Nanobody designs against a BON domain-containing protein

The target was a BON domain-containing protein from a Planctomycetales bacterium, possibly a single domain of it: MTTDHGLAHTLPLAPNGWAPPMIDSALCDSTGRIKLLLSESPIAEVRRVRVEQDGDQVFLQGRVRTFYAKQMAQETARRANCGLHIVNSVNVD

The starting nanobody, numbered sequentially along the chain rather than by an antibody scheme: QVQLQESGGGLVQAGGSLRLSCKASGITVSRVLMTWYRQAPGKERELVALIFPEGGAATVDSVKGRFTISRDNVQNTVYLEMNNLKPEDTAVYYCNAFDESRGKEYWGQGTQVTVSS

Predicted starting complex, target first:
Amino acid sequence: MTTDHGLAHTLPLAPNGWAPPMIDSALCDSTGRIKLLLSESPIAEVRRVRVEQDGDQVFLQGRVRTFYAKQMAQETARRANCGLHIVNSVNVD
Amino acid sequence: QVQLQESGGGLVQAGGSLRLSCKASGITVSRVLMTWYRQAPGKERELVALIFPEGGAATVDSVKGRFTISRDNVQNTVYLEMNNLKPEDTAVYYCNAFDESRGKEYWGQGTQVTVSS
């Protein structure tokens, strides 16, 4: 069983487990993973970056003081993303 | 053929500990993003912890300090060590693998964890 997957349901009520679940959105939970990974960043400004999904896009939002911090937010999101388009809307002041 | 098999769930008293295992076949756990999710009755599935191919790991705030994700590359197995368990940790826990090179995601069937008060 190696085909594409997602959740047909949000609850695992199916007897002895479903066929592989399908995710409600794109291929995987990119938004949740990206939020977690940003929150663990050693860079304080990156930890405050917000994540919002709209369709097949994931928006990074917030304000940082350096282009380096903006870059790090992008790279962090890229590592956890699967199948969504990252839009880096973080502002550098 | 990719398979993820969770084990180690069960009934445990509040304050107790469990270690969940996710043994993989058909993929190499050190080459993909491995994630634990959980779903309590009547609630949406939520992310718990993840571990990257290079070994970087993270856990969500609600379980930080109590749960630890780790990986044994020789056994091709990912673990979730759960300490100081609380009734609100009661859920079915799912192992997930994301293979970026193929753009494919795989799920295990889940293992039930029940924490009694």
């Amino acid at each position: 069983m190696t085909t594409d997957h997602g959740l047909a349901h949000t609850l695992p009520l199916a007897p002895n487990g479903w066929a592989p679940p399908m995710i409600d959105s794109a291929l995987c939970d990119s938004t949740g993973r990206i939020k977690l990974l940003l929150s663990e960043s050693p860079i304080a400004e990156v930890r405050r970056v917000r994540v919002e999904q709209d369709g097949d896009q994931v928006f990074l939002q917030g304000r940082v003081r350096t282009f380096y911090a903006k870059q790090m937010a992008q790279e962090t999101a890229r590592r956890a993303n699967c199948g969504l388009h990252i839009v880096n809307s973080v502002n550098v002041d | 053929q990719v398979q993820l098999q969770e084990s180690g769930g069960g009934l445990v008293q509040a304050g107790g500990s469990l270690r969940l295992s996710c043994k993989a076949s058909g993929i190499t756990v050190s080459r993909v993003l491995m994630t634990w999710y959980r779903q309590a009755p009547g609630k949406e599935r939520e992310l718990v912890a993840l571990i990257f191919p290079e070994g970087g790991a993270a856990t969500v705030d609600s379980v930080k300090g109590r749960f630890t994700i780790s990986r044994d590359n020789v056994q091709n197995t990912v673990y979730l060590e759960m300490n100081n368990l609380k009734p609100e940790d009661t859920a079915v826990y799912y192992c997930n693998a994301f293979d970026e090179s193929r753009g494919k995601e795989y799920w295990g069937q889940g293992t039930q964890v029940t924490v009694s008060s």

All structures and binding outcomes here were computed predictions, and none was measured at the bench.

1. The first design changed L to F at position 50 in CDR2 and N to Q at position 96 in CDR3, and was predicted to bind worse than the starting baseline. L50 had rested against the target's helical residues R33 and L36, while N96 only grazed R33. The variant could not be placed reliably on the target. A rigid ring may have been too bulky at 50, although the two mutations were not tested separately.

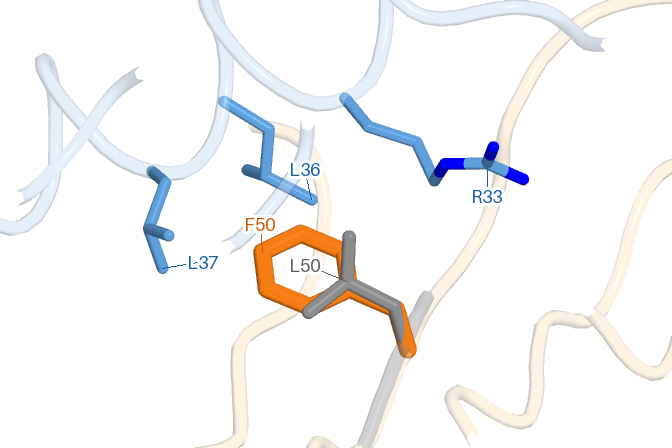
L to F at position 50, overlaid on the earlier pose near R33, L36 and L37, with the old side chain gray, the new one orange and target residues blue. Dashes in these pictures mark polar contacts in a single prediction; a bond that most other predictions lack is treated as absent in the text.

2. Changing F to Y at position 98 in CDR3 left predicted binding about the same. Both rings lay against C82 in a target loop, though the nanobody sat somewhat differently. The added hydroxyl found no evident partner, and the baseline was kept.

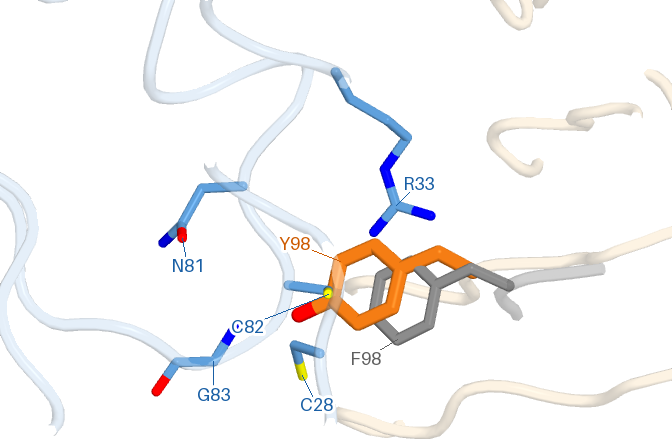
F to Y at position 98, with target residues C28, R33, N81 and C82.

3. With L to H at position 33 in CDR1, the nanobody was predicted to bind worse. The leucine had leaned on the target's R33, and with histidine there was no dependable model of the complex. A polar ring was plausibly a poorer match than leucine for the arginine's aliphatic stem.

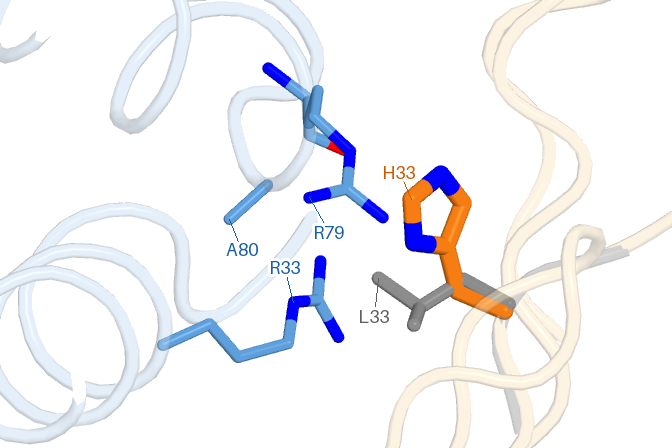
L to H at position 33, overlaid on the earlier pose near target residues R33, R79 and A80.

4. A mutation of F to L at position 98 was predicted to bind better. Leucine kept the contact with the target's C82, and the nanobody resettled so that its L33 moved off the target's R33 and onto A80. The smaller, still hydrophobic side chain may have allowed a closer fit against these small target residues. This design became the baseline.

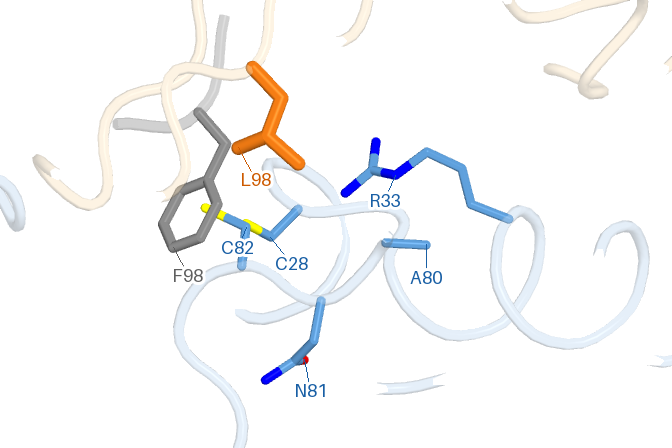
F to L at position 98, with target residues R33, A80, N81 and C82.

5. Replacing E with R at position 105 in CDR3 gave a design predicted to bind far worse. The glutamate had formed a salt bridge with the target's R33 and lain against C28. No credible pose emerged for the variant. The likely reason was the charge reversal, which removed an ion pair and set one arginine opposite another.

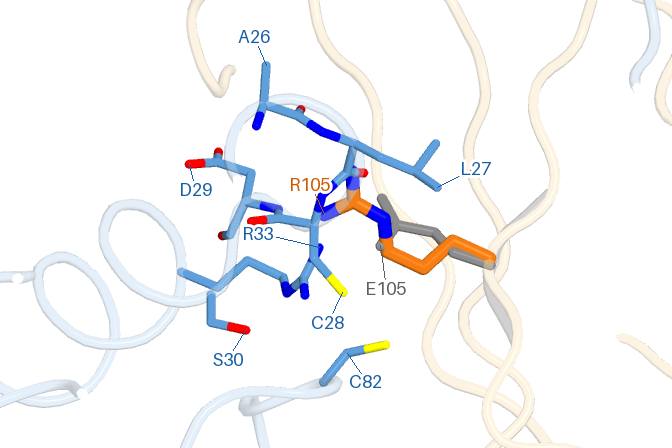
E to R at position 105, overlaid on the earlier pose near target residues C28, D29, R33 and C82.

6. Two CDR2 mutations, L to I at position 50 and G to R at position 56, were together predicted to bind better. I50 covered the same target residues as the baseline's leucine, R33, L36 and L37, but with a differently branched side chain. Where glycine had made no consistent contact, R56 brushed the target's L37 and E40. A snugger hydrophobic fit or a positive charge near E40 could have helped, and neither mutation could be credited alone. Both were carried into the new baseline.

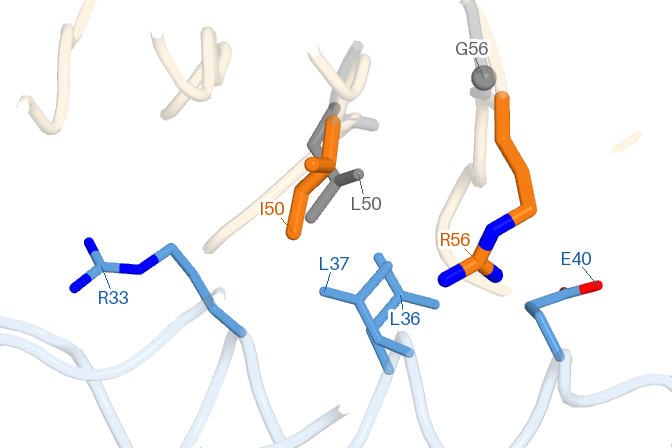
L to I at position 50 and G to R at position 56, with target residues R33, L36, L37 and E40.

7. The next design, E to D at position 54 in CDR2 with E to S at position 100 in CDR3, was predicted to bind worse. E54 had formed a salt bridge with the target's R79, which the shorter aspartate apparently could not reach, and the nanobody's F52 lost R79 too. S100 did settle against R79, where E100 had only skimmed R78, R79 and N81. Losing the salt bridge was a plausible cause, but the pair also removed a negative charge near two target arginines.

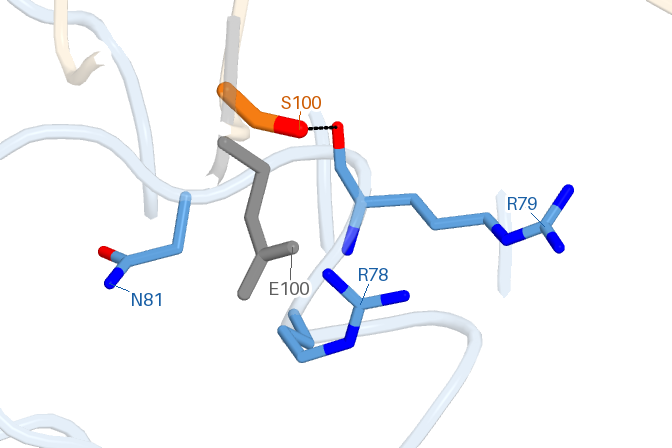
E to S at position 100, with target residues R78, R79 and N81.

8. On its own, E to T at position 100 was predicted to bind far worse, and the complex could not be modelled with confidence. The glutamate's light contacts with the target's R78, R79 and N81 did not explain so large a drop. Its charge may have offered some longer-range attraction to the arginines in this baseline.

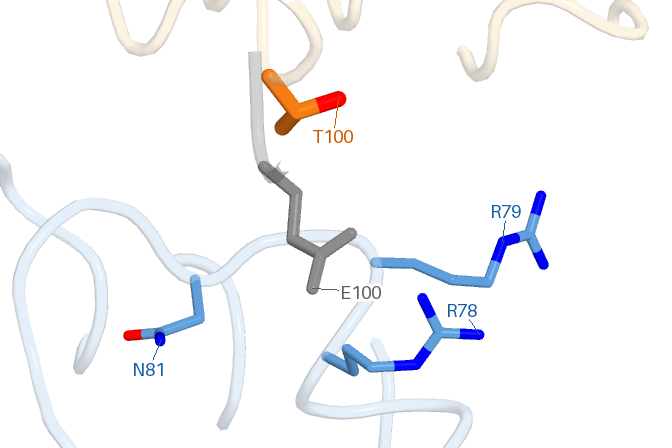
E to T at position 100, with target residues R78, R79 and N81.

9. Combining L to F at position 98 with E to S at position 105 produced a design predicted to bind far worse. In an altered pose, F98 met the target's N81 and C82 instead of A80 and C82, and the nanobody's L33 returned to the target's R33. S105 still touched C28 but offered no salt bridge to R33. Both mutations probably cost something, since one undid the gain of design 4 and the other removed an ion pair.

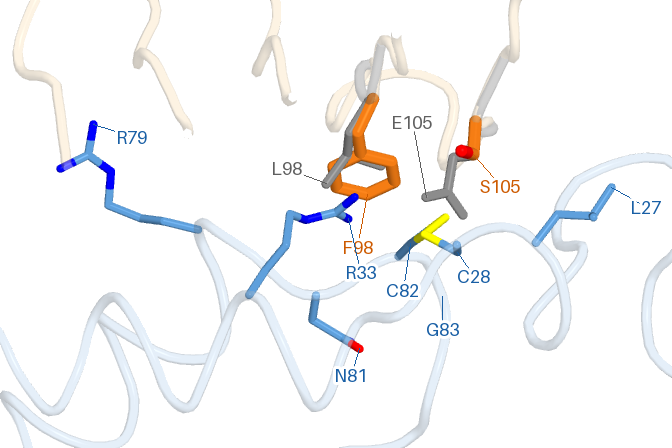
L to F at position 98 and E to S at position 105, with the old binder overlaid on the new pose near target residues C28, R33, N81 and C82.

10. This design carried R to F at position 56 and E to Y at position 105, and was predicted to bind worse. F56 lay more firmly against the target's L37 and E40 than arginine had. Y105 hydrogen-bonded to the target's L27 backbone and contacted L27, C28 and C82, but the salt bridge to R33 was gone. The nanobody also moved, taking its L33 and L98 off the target's A80 and its I50 off L37. The new aromatic contacts seemingly did not repay those losses.

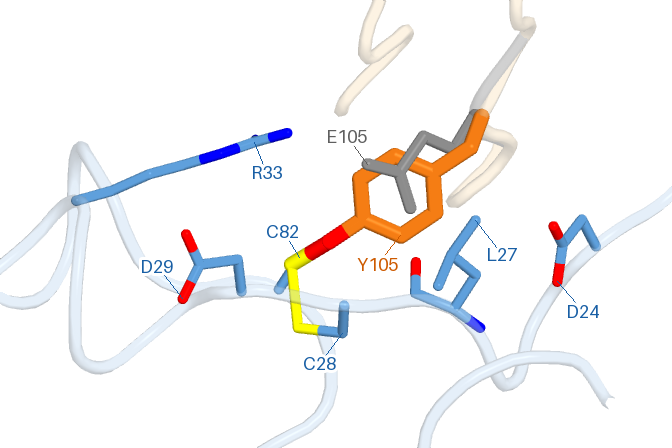
E to Y at position 105, with the old binder overlaid on the new pose near target residues L27, C28, R33 and C82.

11. Predicted binding was essentially unchanged by R to Y at position 56 together with G to S at position 103 in CDR3. Y56 rested on the target's L37 without arginine's touch on E40, and S103 grazed C28 as well as C82. As the nanobody repositioned, its R102 and E105 gained hydrogen bonds to the target backbone at R79 and D29, respectively, while its L33 and L98 left A80. Gains and losses appeared to cancel, and the baseline stood.

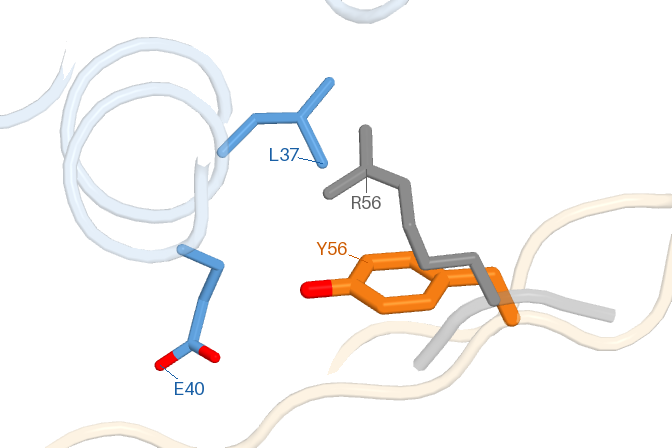
R to Y at position 56, with target residues L37 and E40.

12. A design with E to G at position 54 and E to K at position 105 was predicted to bind far worse. These glutamates had paired with the target's R79 and R33, respectively, and no trustworthy pose was found without them. Glycine left nothing to reach R79, and lysine presumably repelled R33, as arginine may have done in design 5.

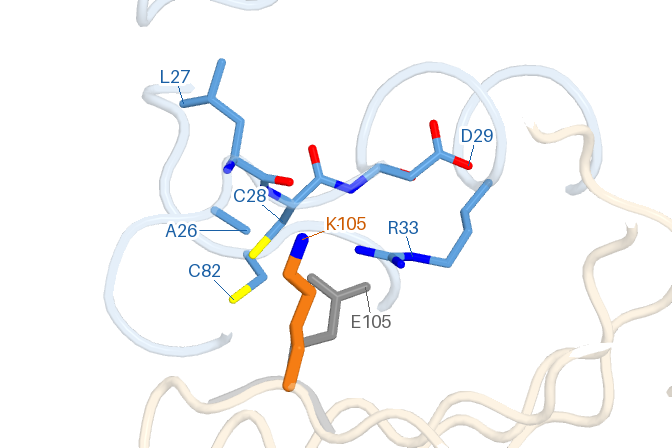
E to K at position 105, overlaid on the earlier pose near target residues C28, D29, R33 and C82.

13. The single mutation E to W at position 105 was predicted to bind worse. In a displaced pose, the indole spread over the target's D24, S25, C28 and C82, but could not replace the glutamate's salt bridge to R33. As with tyrosine, the penalty was milder than in the designs with a basic residue here, suggesting that extra contact surface offered partial compensation.

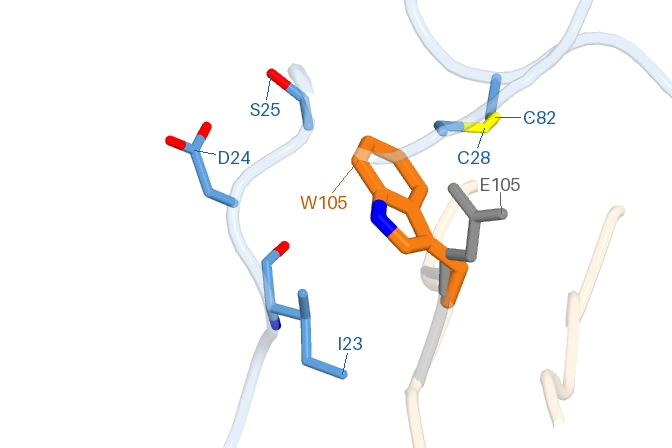
E to W at position 105, with the old binder overlaid on the new pose near target residues D24, S25, C28 and C82.

14. Mutating G to N at position 103 and K to L at position 104, both in CDR3, made little difference to predicted binding. The original residues had only glanced off the target's C82. N103 lightly touched N81, C82 and G83, L104 made no lasting contact, and the nanobody's E100 came to rest against the target's R79. This stretch seemed peripheral to the interface, and neither mutation was kept.

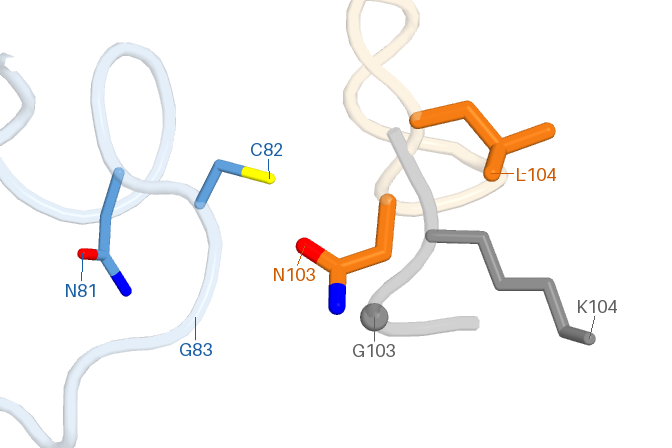
G to N at position 103 and K to L at position 104, with target residues N81, C82 and G83.

15. With Y to F at position 106 in CDR3, the design was predicted to bind about as well as the baseline. Neither ring engaged the target consistently, so the hydroxyl probably had little to contribute. The binding orientation changed and brought the nanobody's framework R45 against the target's I23, without apparent benefit.

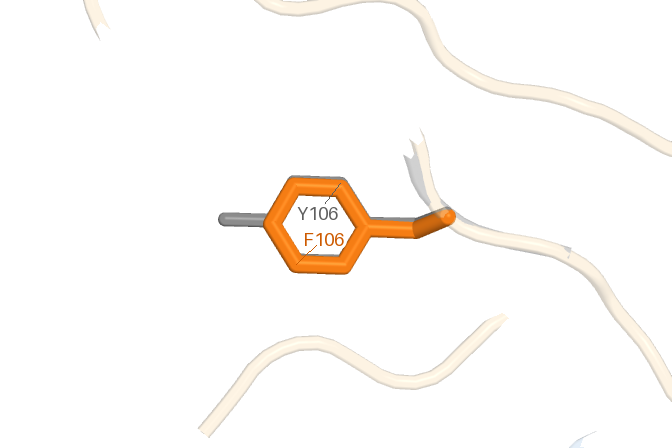
Y to F at position 106, with the old binder overlaid on the new pose and no target residue close enough to draw.

16. An exchange of R to L at position 56 was predicted to bind worse. Arginine had just reached the target's L37 and E40, whereas leucine made no regular contact. Length or positive charge may therefore have mattered at this edge of the interface. Since the tyrosine in design 11 had touched L37 in a design that held level, reach was a reasonable explanation.

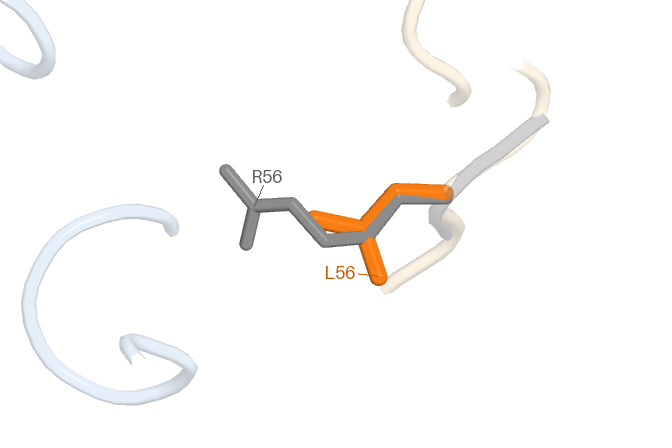
R to L at position 56, with the old binder overlaid on the new pose and no target residue close enough to draw.

17. The CDR2 pair of I to Q at position 50 and T to Y at position 59 was predicted to bind far worse. I50 had sat against the target's R33, L36 and L37, while T59 was only at the fringe of L36 and E40. The variant had no convincing placement. A polar amide against two leucines was a likely liability, although the bulk of Y59 could also have interfered.

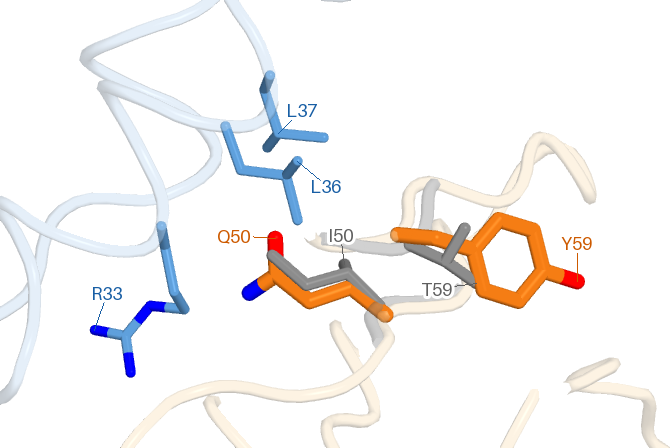
I to Q at position 50 and T to Y at position 59, overlaid on the earlier pose near target residues R33, L36 and L37.

18. Changing L to N at position 98 and G to R at position 103 gave a design predicted to bind worse. Leucine's packing against the target's A80 and C82 gave way to loose contacts with R33, A80, N81 and C82, and R103 only skirted C82 and G83. The nanobody moved, and its framework Q39 gained a hydrogen bond to the target's W18. Asparagine is close to leucine in size, so lost hydrophobicity may have been the problem, though R103 could not be excluded.

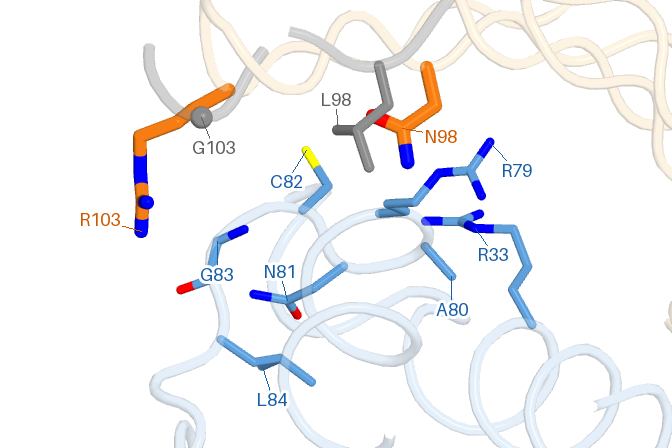
L to N at position 98 and G to R at position 103, with target residues R33, A80, N81 and C82.

19. The design with F to L at position 52 in CDR2 and E to T at position 100 was predicted to bind far better, and became the baseline. L52 lay against the target's L37 and R79 just as phenylalanine had, and T100 kept only light contacts with R78, R79 and N81, so the contacts did not explain the gain. Because T100 alone had been predicted to bind far worse in design 8, the comparison pointed to L52, perhaps through an easier fit between L37 and R79. L52 was never tested with E100, so the two mutations may have depended on each other.

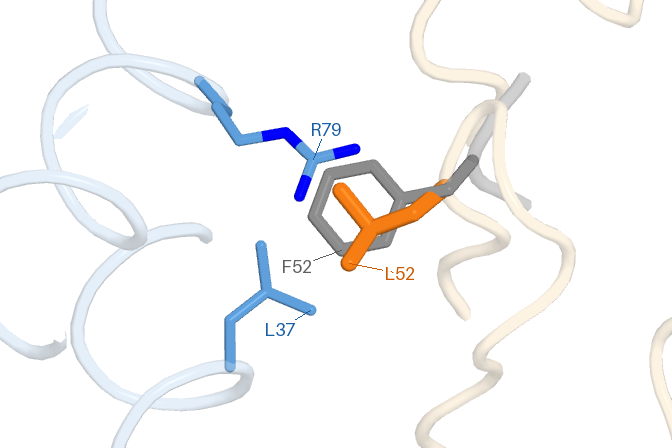
F to L at position 52, with target residues L37 and R79.

Design 19 was the best overall and was predicted to bind far better than the starting nanobody, with a confidently modelled interface. It carried L to I at position 50, F to L at position 52, G to R at position 56, F to L at position 98 and E to T at position 100: QVQLQESGGGLVQAGGSLRLSCKASGITVSRVLMTWYRQAPGKERELVAIILPEGRAATVDSVKGRFTISRDNVQNTVYLEMNNLKPEDTAVYYCNALDTSRGKEYWGQGTQVTVSS

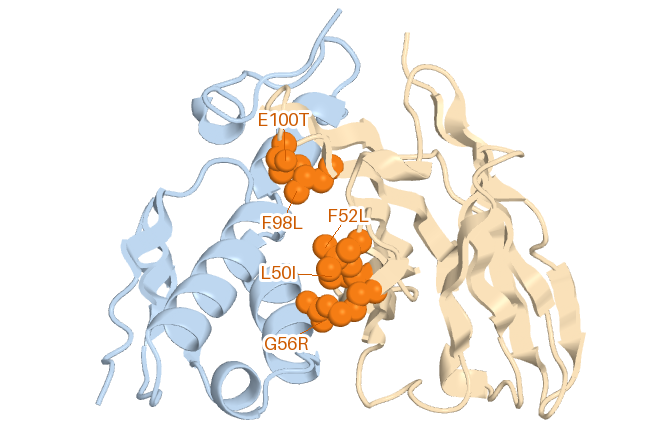
The whole final complex, with the target pale blue, the binder pale orange and the side chains that differ from the start as orange spheres.

Taken together, the predictions favored medium-sized aliphatic side chains at the center of the interface. The nanobody's I50 and L52 covered the target's R33, L36, L37 and R79, while its L33 and L98 met the patch at A80 and C82. Leucine fared better than phenylalanine at 98 and, alongside T100, at 52. Designs with polar residues at 33, 50 or 98, or phenylalanine at 50, were predicted to bind worse, though most carried a second mutation.

Around that center, the predictions favored complementary charges with enough reach. The clearest case was the nanobody's E105 opposite the target's R33, since every design that replaced it fell behind. E54 opposite the target's R79 also looked worth keeping, although it was only changed in pairs. A long side chain suited position 56, where the final arginine hydrogen-bonded to the target's E40 backbone and lay against P42.

The rest of the modelled interface came from untested nanobody positions: Y37 hydrogen-bonded to the target's D29 and R33, L47, A58 and V60 lay along L36, and K64 paired with E40. Nanobody positions 103, 104 and 106 tolerated some changes without gain. The main things to avoid, by these predictions, were a positive charge at 105, trading a salt bridge for aromatic surface, polar groups at the hydrophobic positions, and threonine at 100 while phenylalanine remained at 52.